Substitutions in an antibody Fv modelled against a hemerythrin-like domain-containing protein

The target was a hemerythrin-like domain-containing protein from Magnetovibrio.

Target sequence: MAHEELEWSDKFSTDIVSLDQQHEELIYLSQSLLDTLSDDCAPLPKKQTAFKNLVDHALGHFDYEERIMRNIHYPDYEHHLSEHDDLRKEIGKISESILHGEDVADWKGLVSLVQVWVLRHIVASDTKIREYLRQADMP

Starting Fv, with its heavy chain (HC) and light chain (LC) each numbered sequentially: VH: QVQLQQPGAELVKPGASVKLSCKASGYTFTDYFMNWVKQRPGQGLEWIGNVFPGYGFINYNEKFKNKATLTVDTSSSTAYMQLSSLTSDDSAFYYCVRDDSYGFDYWGQGTLVTVSA VL: EIVMTQAAPSVPVTPGESVSISCRSSKSPRFRFPSRDVNWFLQRPGQSPQLLIYRVSNRYSGVPDRFSGSGSETAFTLRTSRVEAEDVGVYYCMQAGVLPLTFGSGTKLELK

Predicted starting complex, target first:
């Protein structure tokens, strides 16, 4: 019954505004998808559109964040890349299930992935970029 | 309105150095990588390097590592590129370019460097 | 270093034609998932390059919908349908997946 809305917080900042803007949009699109999936009246095309919007943004965000991490010589780059690749793989599996129709689509798996994905990627993993930047800026 | 303002031309002698400027406006200078690109007249594009003004990260194309030096002045929102030991091969347009999530979305108009005795 | 190859140095066109411009990378920037960090630019005579397509297939803001991009792994294509006179210029692809960033040699679109 009770569920928590996904909202941006300044404590999620990477200290890189262009990444933060992408994270804000990712949170918005994630919440939009979760709202659509919880609406009993939502038709399949609406669910598919919400999913496509989130996936397109997420894949673009992964590419941009990886470019940033390379350009700043981020020491934990390989681990972060592995997290992105795991997410790309899960996205692919869910996308394929959705292609096979409403009765095969793993909507429950999608809800779980989005909730875990947003929390772990933005809150726990990406904020470590901020820690690195602050150490690199020290005199 | 994002703008990258560059001087139009620089005339320099062989063996000298030149320092090219790129003044940014319409966005927060320290939040995005600034890139430099070389283009000889009538030829293609070469990436020289970039800088992240907020934290001072710098990357160079190995081809230009001993030719170009990238610096920034955050108080004036200006990126600089110094080219040293100039030869006729350095005669080219030099662009500054902002890199954001869309890639190279805003380009300066370019500075034509002419190396002539 | 990733070499971006545009095999055609020029493509003559008649207004109203559809045209495709090819770009090939010497290798994928990554082994597990091919990088899609490939962009297309148009440089009109006397102007700076302008971004047309980012991440292989996405039109940048203000770019006409007659432009489209496609591709995967190492082969990329820019297509423009119903060519207009303002589309004349040199088209460059660029990969941003690994350092150094590298451009294709350019393909000039010119009127017959």
């Amino acid at each position: 019954m009770a569920h928590e809305e996904l909202e941006w917080s300044d404590k999620f900042s990477t200290d890189i505004v262009s990444l933060d803007q992408q994270h804000e949009e990712l949170i918005y699109l994630s919440q939009s998808l979760l709202d659509t999936l919880s609406d009993d009246c939502a038709p399949l095309p609406k669910k598919q559109t919400a999913f496509k919007n989130l996936v397109d943004h997420a894949l673009g965000h992964f590419d941009y964040e990886e470019r940033i991490m390379r350009n700043i010589h981020y020491p934990d780059y390989e681990h972060h890349l592995s997290e992105h690749d795991d997410l790309r793989k899960e996205i692919g599996k869910i996308s394929e299930s959705i292609l096979h129709g409403e009765d095969v689509a793993d909507w429950k798996g999608l809800v779980s992935l989005v909730q875990v994905w947003v929390l772990r990627h933005i809150v726990a993993s990406d904020t470590k970029i901020r820690e690195y930047l602050r150490q690199a800026d020290m005199p | 309105q994002v703008q990258l303002q560059q001087p139009g031309a620089e005339l320099v002698k062989p063996g000298a150095s030149v320092k090219l400027s790129c003044k940014a406006s319409g966005y927060t200078f320290t939040d995005y990588f600034m890139n430099w690109v070389k283009q000889r007249p009538g030829q293609g594009l070469e990436w020289i390097g970039n800088v992240f003004p907020g934290y001072g990260f710098i990357n160079y194309n190995e081809k230009f590592k001993n030719k170009a030096t990238l610096t920034v002045d955050t108080s004036s929102s200006t990126a600089y590129m110094q080219l040293s030991s100039l030869t006729s091969d350095d005669s080219a347009f030099y662009y500054c370019v902002r890199d954001d999530s869309y890639g190279f979305d805003y380009w300066g108009q370019g500075t034509l460097v002419t190396v002539s005795a | 270093e990733i070499v971006m190859t545009q095999a055609a140095p020029s493509v003559p066109v008649t207004p109203g034609e559809s045209v495709s411009i090819s770009c090939r990378s010497s290798k994928s920037p990554r082994f597990r998932f091919p990088s899609r960090d490939v962009n297309w630019f148009l440089q009109r005579p006397g102007q700076s390059p302008q971004l047309l397509i980012y991440r292989v297939s996405n039109r940048y803001s203000g770019v006409p919908d007659r432009f489209s991009g496609s591709g995967s792994e190492t082969a990329f294509t820019l297509r423009t349908s119903r060519v207009e006179a303002e589309d004349v210029g040199v088209y460059y692809c660029m990969q941003a997946g690994v350092l150094p960033l590298t451009f294709g040699s350019g393909t000039k679109l010119e009127l017959k």

All structures and effects reported here are predictions from a structural model and have not been verified by experiment.

The first variant, HC G103H, replaced a CDR-H3 glycine that only grazed target Arg67. It was predicted to be severely damaging, and the starting design remained the baseline. No reliable binding pose emerged. Glycine takes up little room and permits unusual backbone angles, so histidine may have crowded the loop or altered its shape.

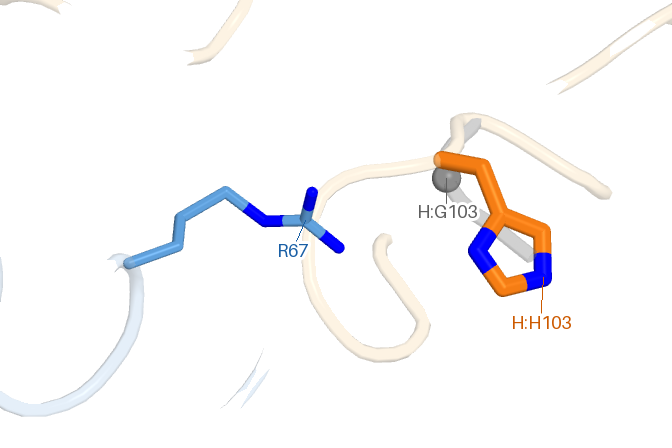
HC G103H overlaid on the baseline pose near target Arg67, with the old side chain in gray, the new one in orange and target residues in blue. Dashes in these pictures mark polar contacts in a single prediction; the text counts only contacts that most of the models share.

HC Phe33, in CDR-H1, lay against target Ile68, Asn71 and Ile72. The substitution HC F33L was predicted to boost binding and was carried forward. Leucine kept the contacts with Ile68 and Asn71, while HC Phe52 took over Ile72. HC Tyr55 exchanged its contact with target Asp137 for a hydrogen bond to the backbone of target Asp15, and LC Arg32 lost its salt bridge to target Asp85. The smaller hydrophobic side chain probably let CDR-H2 settle more favorably.

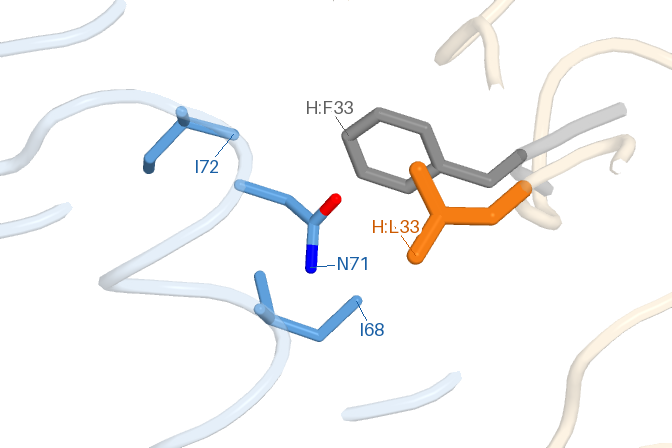
HC F33L with target Ile68, Asn71 and Ile72.

LC R55K altered a CDR-L2 arginine that rested on target Leu59 and Gly60 and formed a salt bridge with target Asp63. Binding was predicted to diminish sharply, so arginine was retained. The model could not place the variant with confidence. Since lysine is also positive, the position seemed to need more than charge, perhaps the reach and flat surface of the guanidinium group.

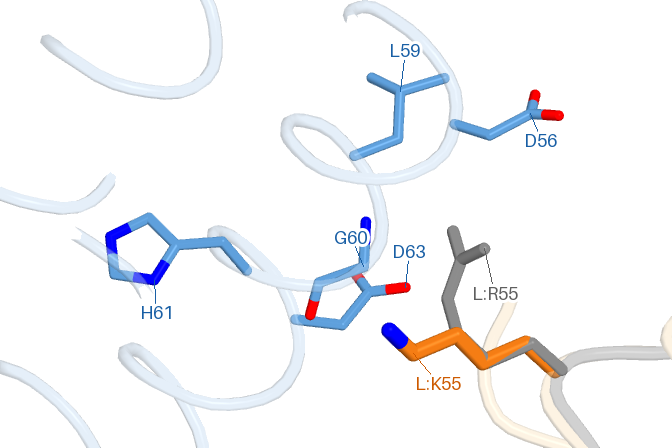
LC R55K overlaid on the baseline pose, with target Asp56, Leu59, Gly60, His61 and Asp63.

In CDR-L1, LC F33L replaced a phenylalanine that sat against target Asp85, Arg88 and Lys89. This substitution was predicted to be advantageous and joined the baseline. Leucine touched the same residues, so the contacts did not explain the gain. A compact aliphatic group may simply have fitted better among these charged side chains.

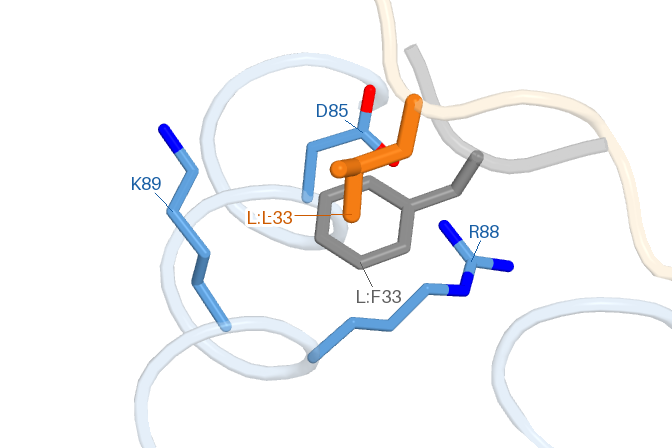
LC F33L with target Asp85, Arg88 and Lys89.

HC L33F restored the original ring in place of the leucine touching target Ile68 and Asn71. It was predicted to diminish binding, and leucine stayed. Phenylalanine regained target Ile72, but HC Phe52 lost that contact and HC Asn50 lost its hydrogen bond to target Asn71. Gains elsewhere, including a renewed salt bridge from LC Arg55 to target Asp63, did not compensate. This supported the idea that bulk at HC position 33 hindered its CDR-H2 neighbors.

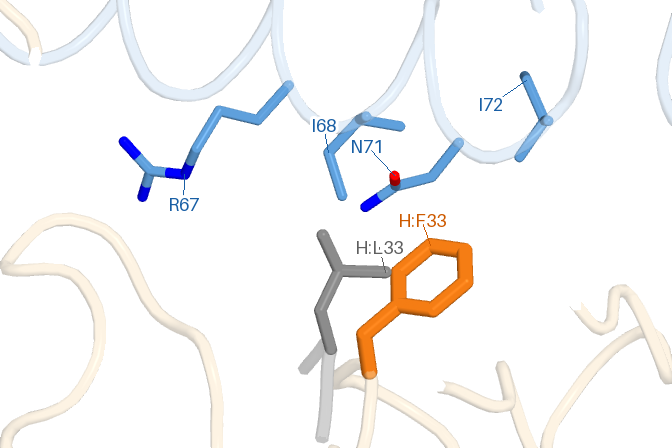
HC L33F with target Arg67, Ile68, Asn71 and Ile72.

HC Asp99, in CDR-H3, lay against target Arg67 and formed a salt bridge with it. The variant HC D99G was predicted to be highly damaging and was discarded. Its pose was uncertain. Removing the carboxylate presumably deprived Arg67 of an important partner, and glycine may also have loosened the loop.

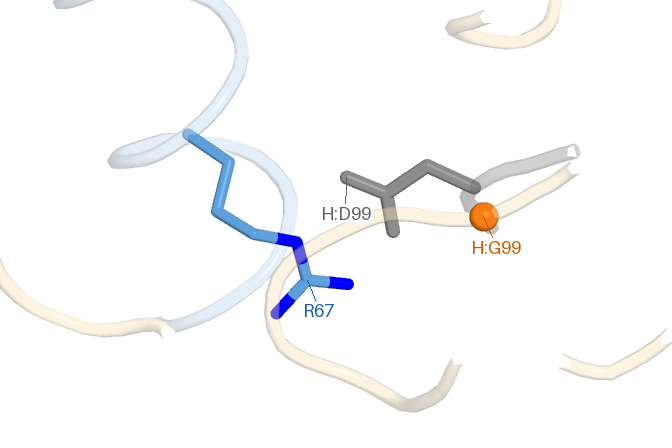
HC D99G overlaid on the baseline pose near target Arg67.

LC D37Q changed a CDR-L1 aspartate that also formed a salt bridge with target Arg67, while touching the like-charged target Asp63. A steep fall in binding was predicted, and the baseline was kept. No dependable pose was obtained. A neutral amide would ease the repulsion from Asp63, but losing the ionic pairing with Arg67 apparently cost far more.

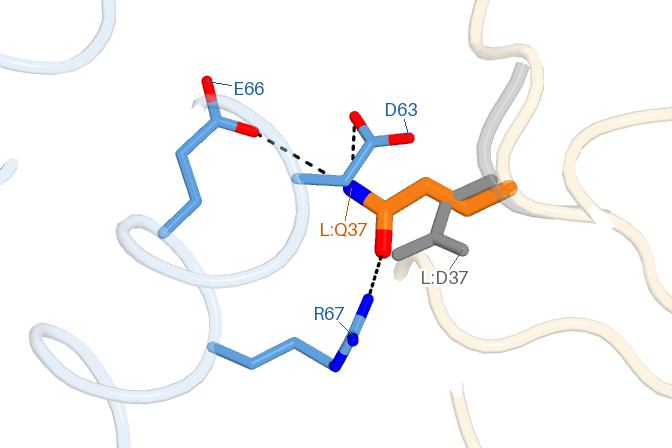
LC D37Q with target Asp63, Glu66 and Arg67.

LC Ala96, in CDR-L3, made a hydrogen bond to target Arg70 through its backbone. LC A96Y was predicted to diminish binding greatly and was not adopted. The model found no convincing arrangement of the complex. Although tyrosine has the same backbone groups, its large ring may have displaced the loop from the position that bond required.

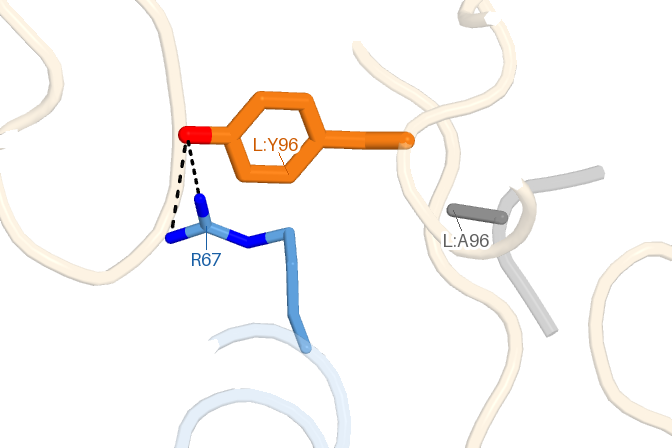
LC A96Y with target Arg67.

HC S101P replaced a CDR-H3 serine that made only glancing contact with target Gln22, Gly60, Tyr64 and Arg67. The substitution was predicted to boost binding and became part of the baseline. Proline packed against Gln22 and Tyr64. HC Phe57 shifted from target Asn71 to target Tyr132, and HC Asn59 gained a hydrogen bond to Asn71, although HC Asp31 lost its backbone bond to target Ser18. The proline ring likely offered a compact nonpolar surface to Tyr64 while stiffening the loop.

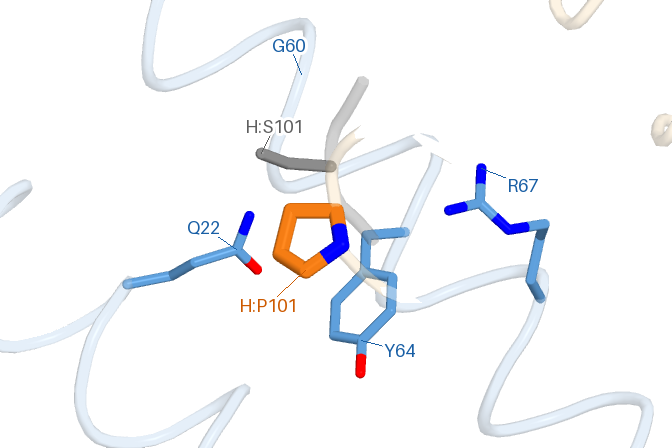
HC S101P with target Gln22, Gly60, Tyr64 and Arg67.

LC F31Y added a hydroxyl to a CDR-L1 phenylalanine that had no consistent contact with the target. It was predicted to be tolerated, with no clear gain, and the baseline was unchanged. Tyrosine reached target Leu81, and LC Arg30 no longer lay near the like-charged target Arg88. These changes at the edge of the interface seemed to matter little.

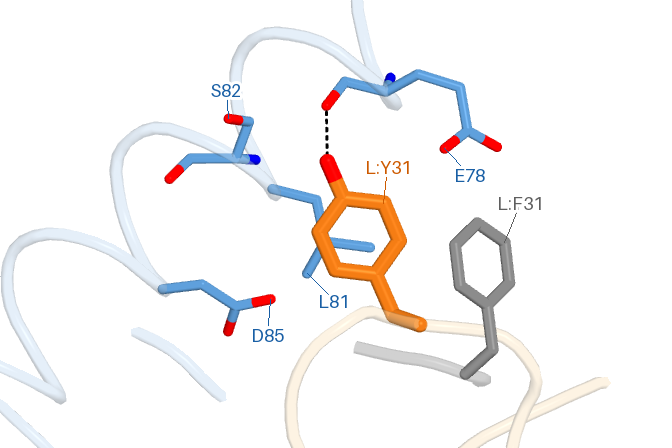
LC F31Y with target Glu78, Leu81, Ser82 and Asp85.

HC Asp100, in CDR-H3, engaged target Arg67 through a backbone hydrogen bond. HC D100V was predicted to leave binding essentially unchanged and was not carried forward. Valine preserved the bond, which probably explained why this charge was dispensable. Elsewhere, HC Tyr55 moved from target Leu133 toward target Ile16 and Val17, HC Phe52 gained target Ile68, and HC Pro101 lost target Gln22.

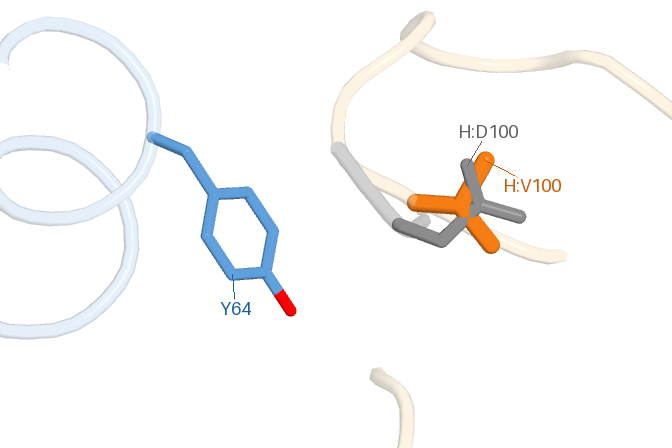
HC D100V with target Tyr64.

HC P101H replaced the proline lying against target Gln22 and Tyr64. The variant was predicted to be strongly damaging, so proline was kept. Histidine touched both residues and even added a hydrogen bond to Gln22, leaving the loss unexplained by contacts. As it fell below proline by a wide margin, its greater bulk or the loss of backbone restraint may have been responsible.

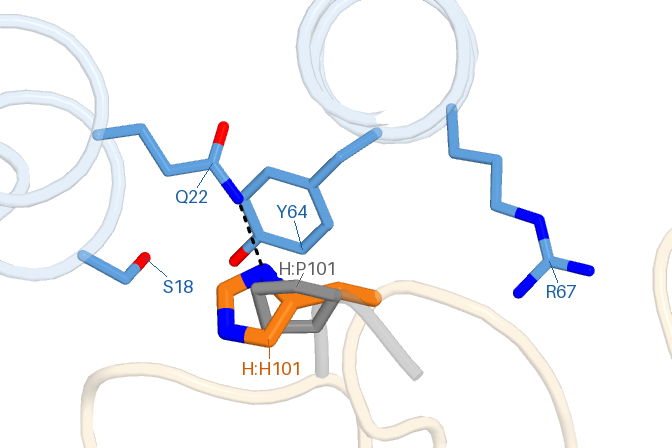
HC P101H with target Ser18, Gln22, Tyr64 and Arg67.

In CDR-L3, LC V98S changed a valine that only brushed target Arg70. This was predicted to be tolerated without benefit, and valine remained. Serine made similarly faint contact, suggesting that neither side chain contributed much.

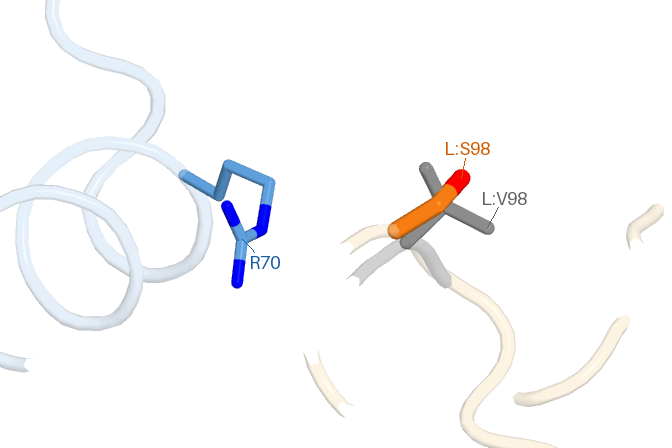
LC V98S with target Arg70.

LC D37E lengthened the aspartate that formed a salt bridge with target Arg67. The predicted effect on binding was neutral, and the baseline stood. Glutamate kept the salt bridge and packed against Arg67, but also pressed against the like-charged target Asp63. Given the result with the similarly sized glutamine, negative charge appeared more important here than length.

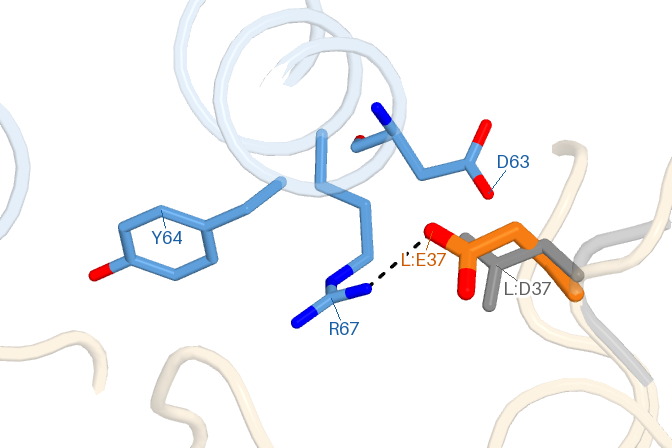
LC D37E with target Asp63, Tyr64 and Arg67.

HC Asn59, in CDR-H2, lay against target Asn71 and made hydrogen bonds to its backbone and side chain, as well as to target His73. HC N59L was predicted to diminish binding and was set aside. Leucine touched target Arg70 and Asn71 but could not form those bonds, and HC Phe57 moved from target Tyr132 back to Asn71. Nonpolar packing seemed a poor replacement for the amide at this polar site.

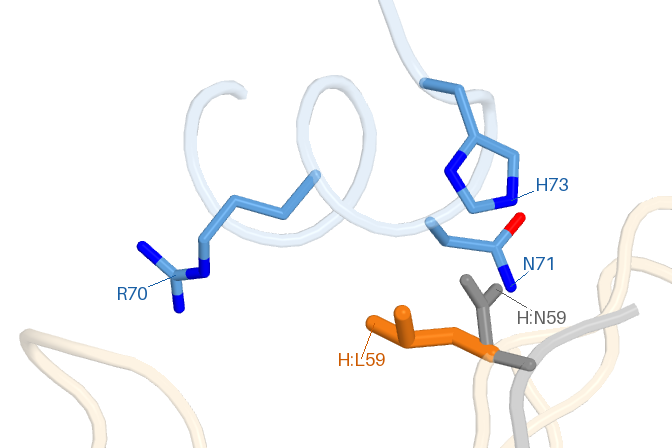
HC N59L with target Arg70, Asn71 and His73.

HC F52N replaced the CDR-H2 phenylalanine that covered target Ile16 and Ile72. Binding was predicted to diminish markedly, and phenylalanine was retained. Asparagine made a hydrogen bond to target Asn71, but the isoleucine contacts disappeared and HC Asn59 lost its own bonds to Asn71. The substitution probably both uncovered a hydrophobic patch and disturbed an existing polar network.

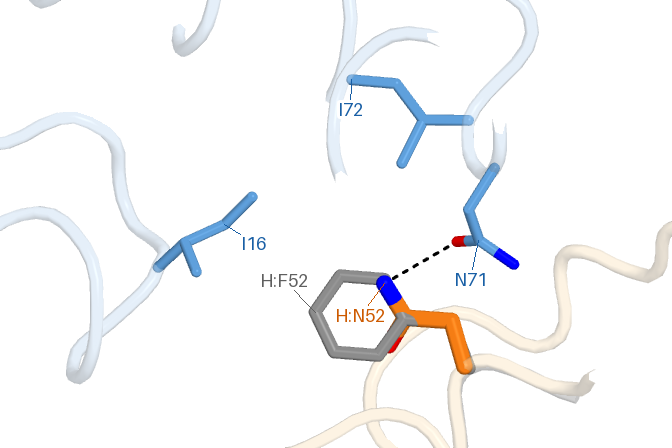
HC F52N with target Ile16, Asn71 and Ile72.

The best design combined HC F33L, HC S101P and LC F33L. It was predicted to bind far better than the starting Fv, and its interface was modelled with confidence.

Final sequence: VH: QVQLQQPGAELVKPGASVKLSCKASGYTFTDYLMNWVKQRPGQGLEWIGNVFPGYGFINYNEKFKNKATLTVDTSSSTAYMQLSSLTSDDSAFYYCVRDDPYGFDYWGQGTLVTVSA VL: EIVMTQAAPSVPVTPGESVSISCRSSKSPRFRLPSRDVNWFLQRPGQSPQLLIYRVSNRYSGVPDRFSGSGSETAFTLRTSRVEAEDVGVYYCMQAGVLPLTFGSGTKLELK

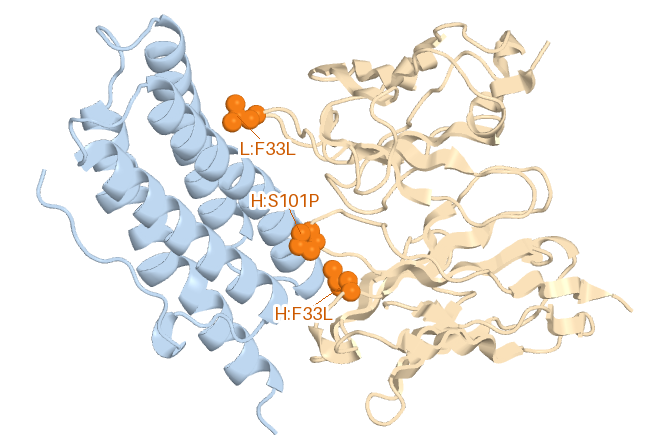
The final complex, with the target in pale blue, the Fv in pale orange and side chains that differ from the start as orange spheres.

Overall, the predictions favored a binder that met target Arg67 with negative charge from both chains, using aspartate at HC 99 and aspartate or glutamate at LC 37. Arginine was preferred to lysine at LC 55, beside target Gly60 and Asp63. Target Asn71 and His73 favored hydrogen-bonding partners, notably HC Asn59, with HC Asn50 also bonding to Asn71. Target Ile16 and Ile72 favored hydrophobic cover from HC Phe52, and the neighboring HC Tyr55 and Phe57, which were not varied, extended the interface to target Leu133.

Elsewhere, compact side chains were favored: leucine at HC 33 against target Ile68 and Asn71, leucine at LC 33 against target Asp85, Arg88 and Lys89, and proline at HC 101 against target Gln22 and Tyr64. LC 31, LC 98 and HC 100 each accepted the one alternative tested. The predictions argued against placing bulky residues at HC 101, HC 103 or LC 96, removing either acidic partner of Arg67, or trading the hydrophobic packing of HC Phe52 for a hydrogen bond.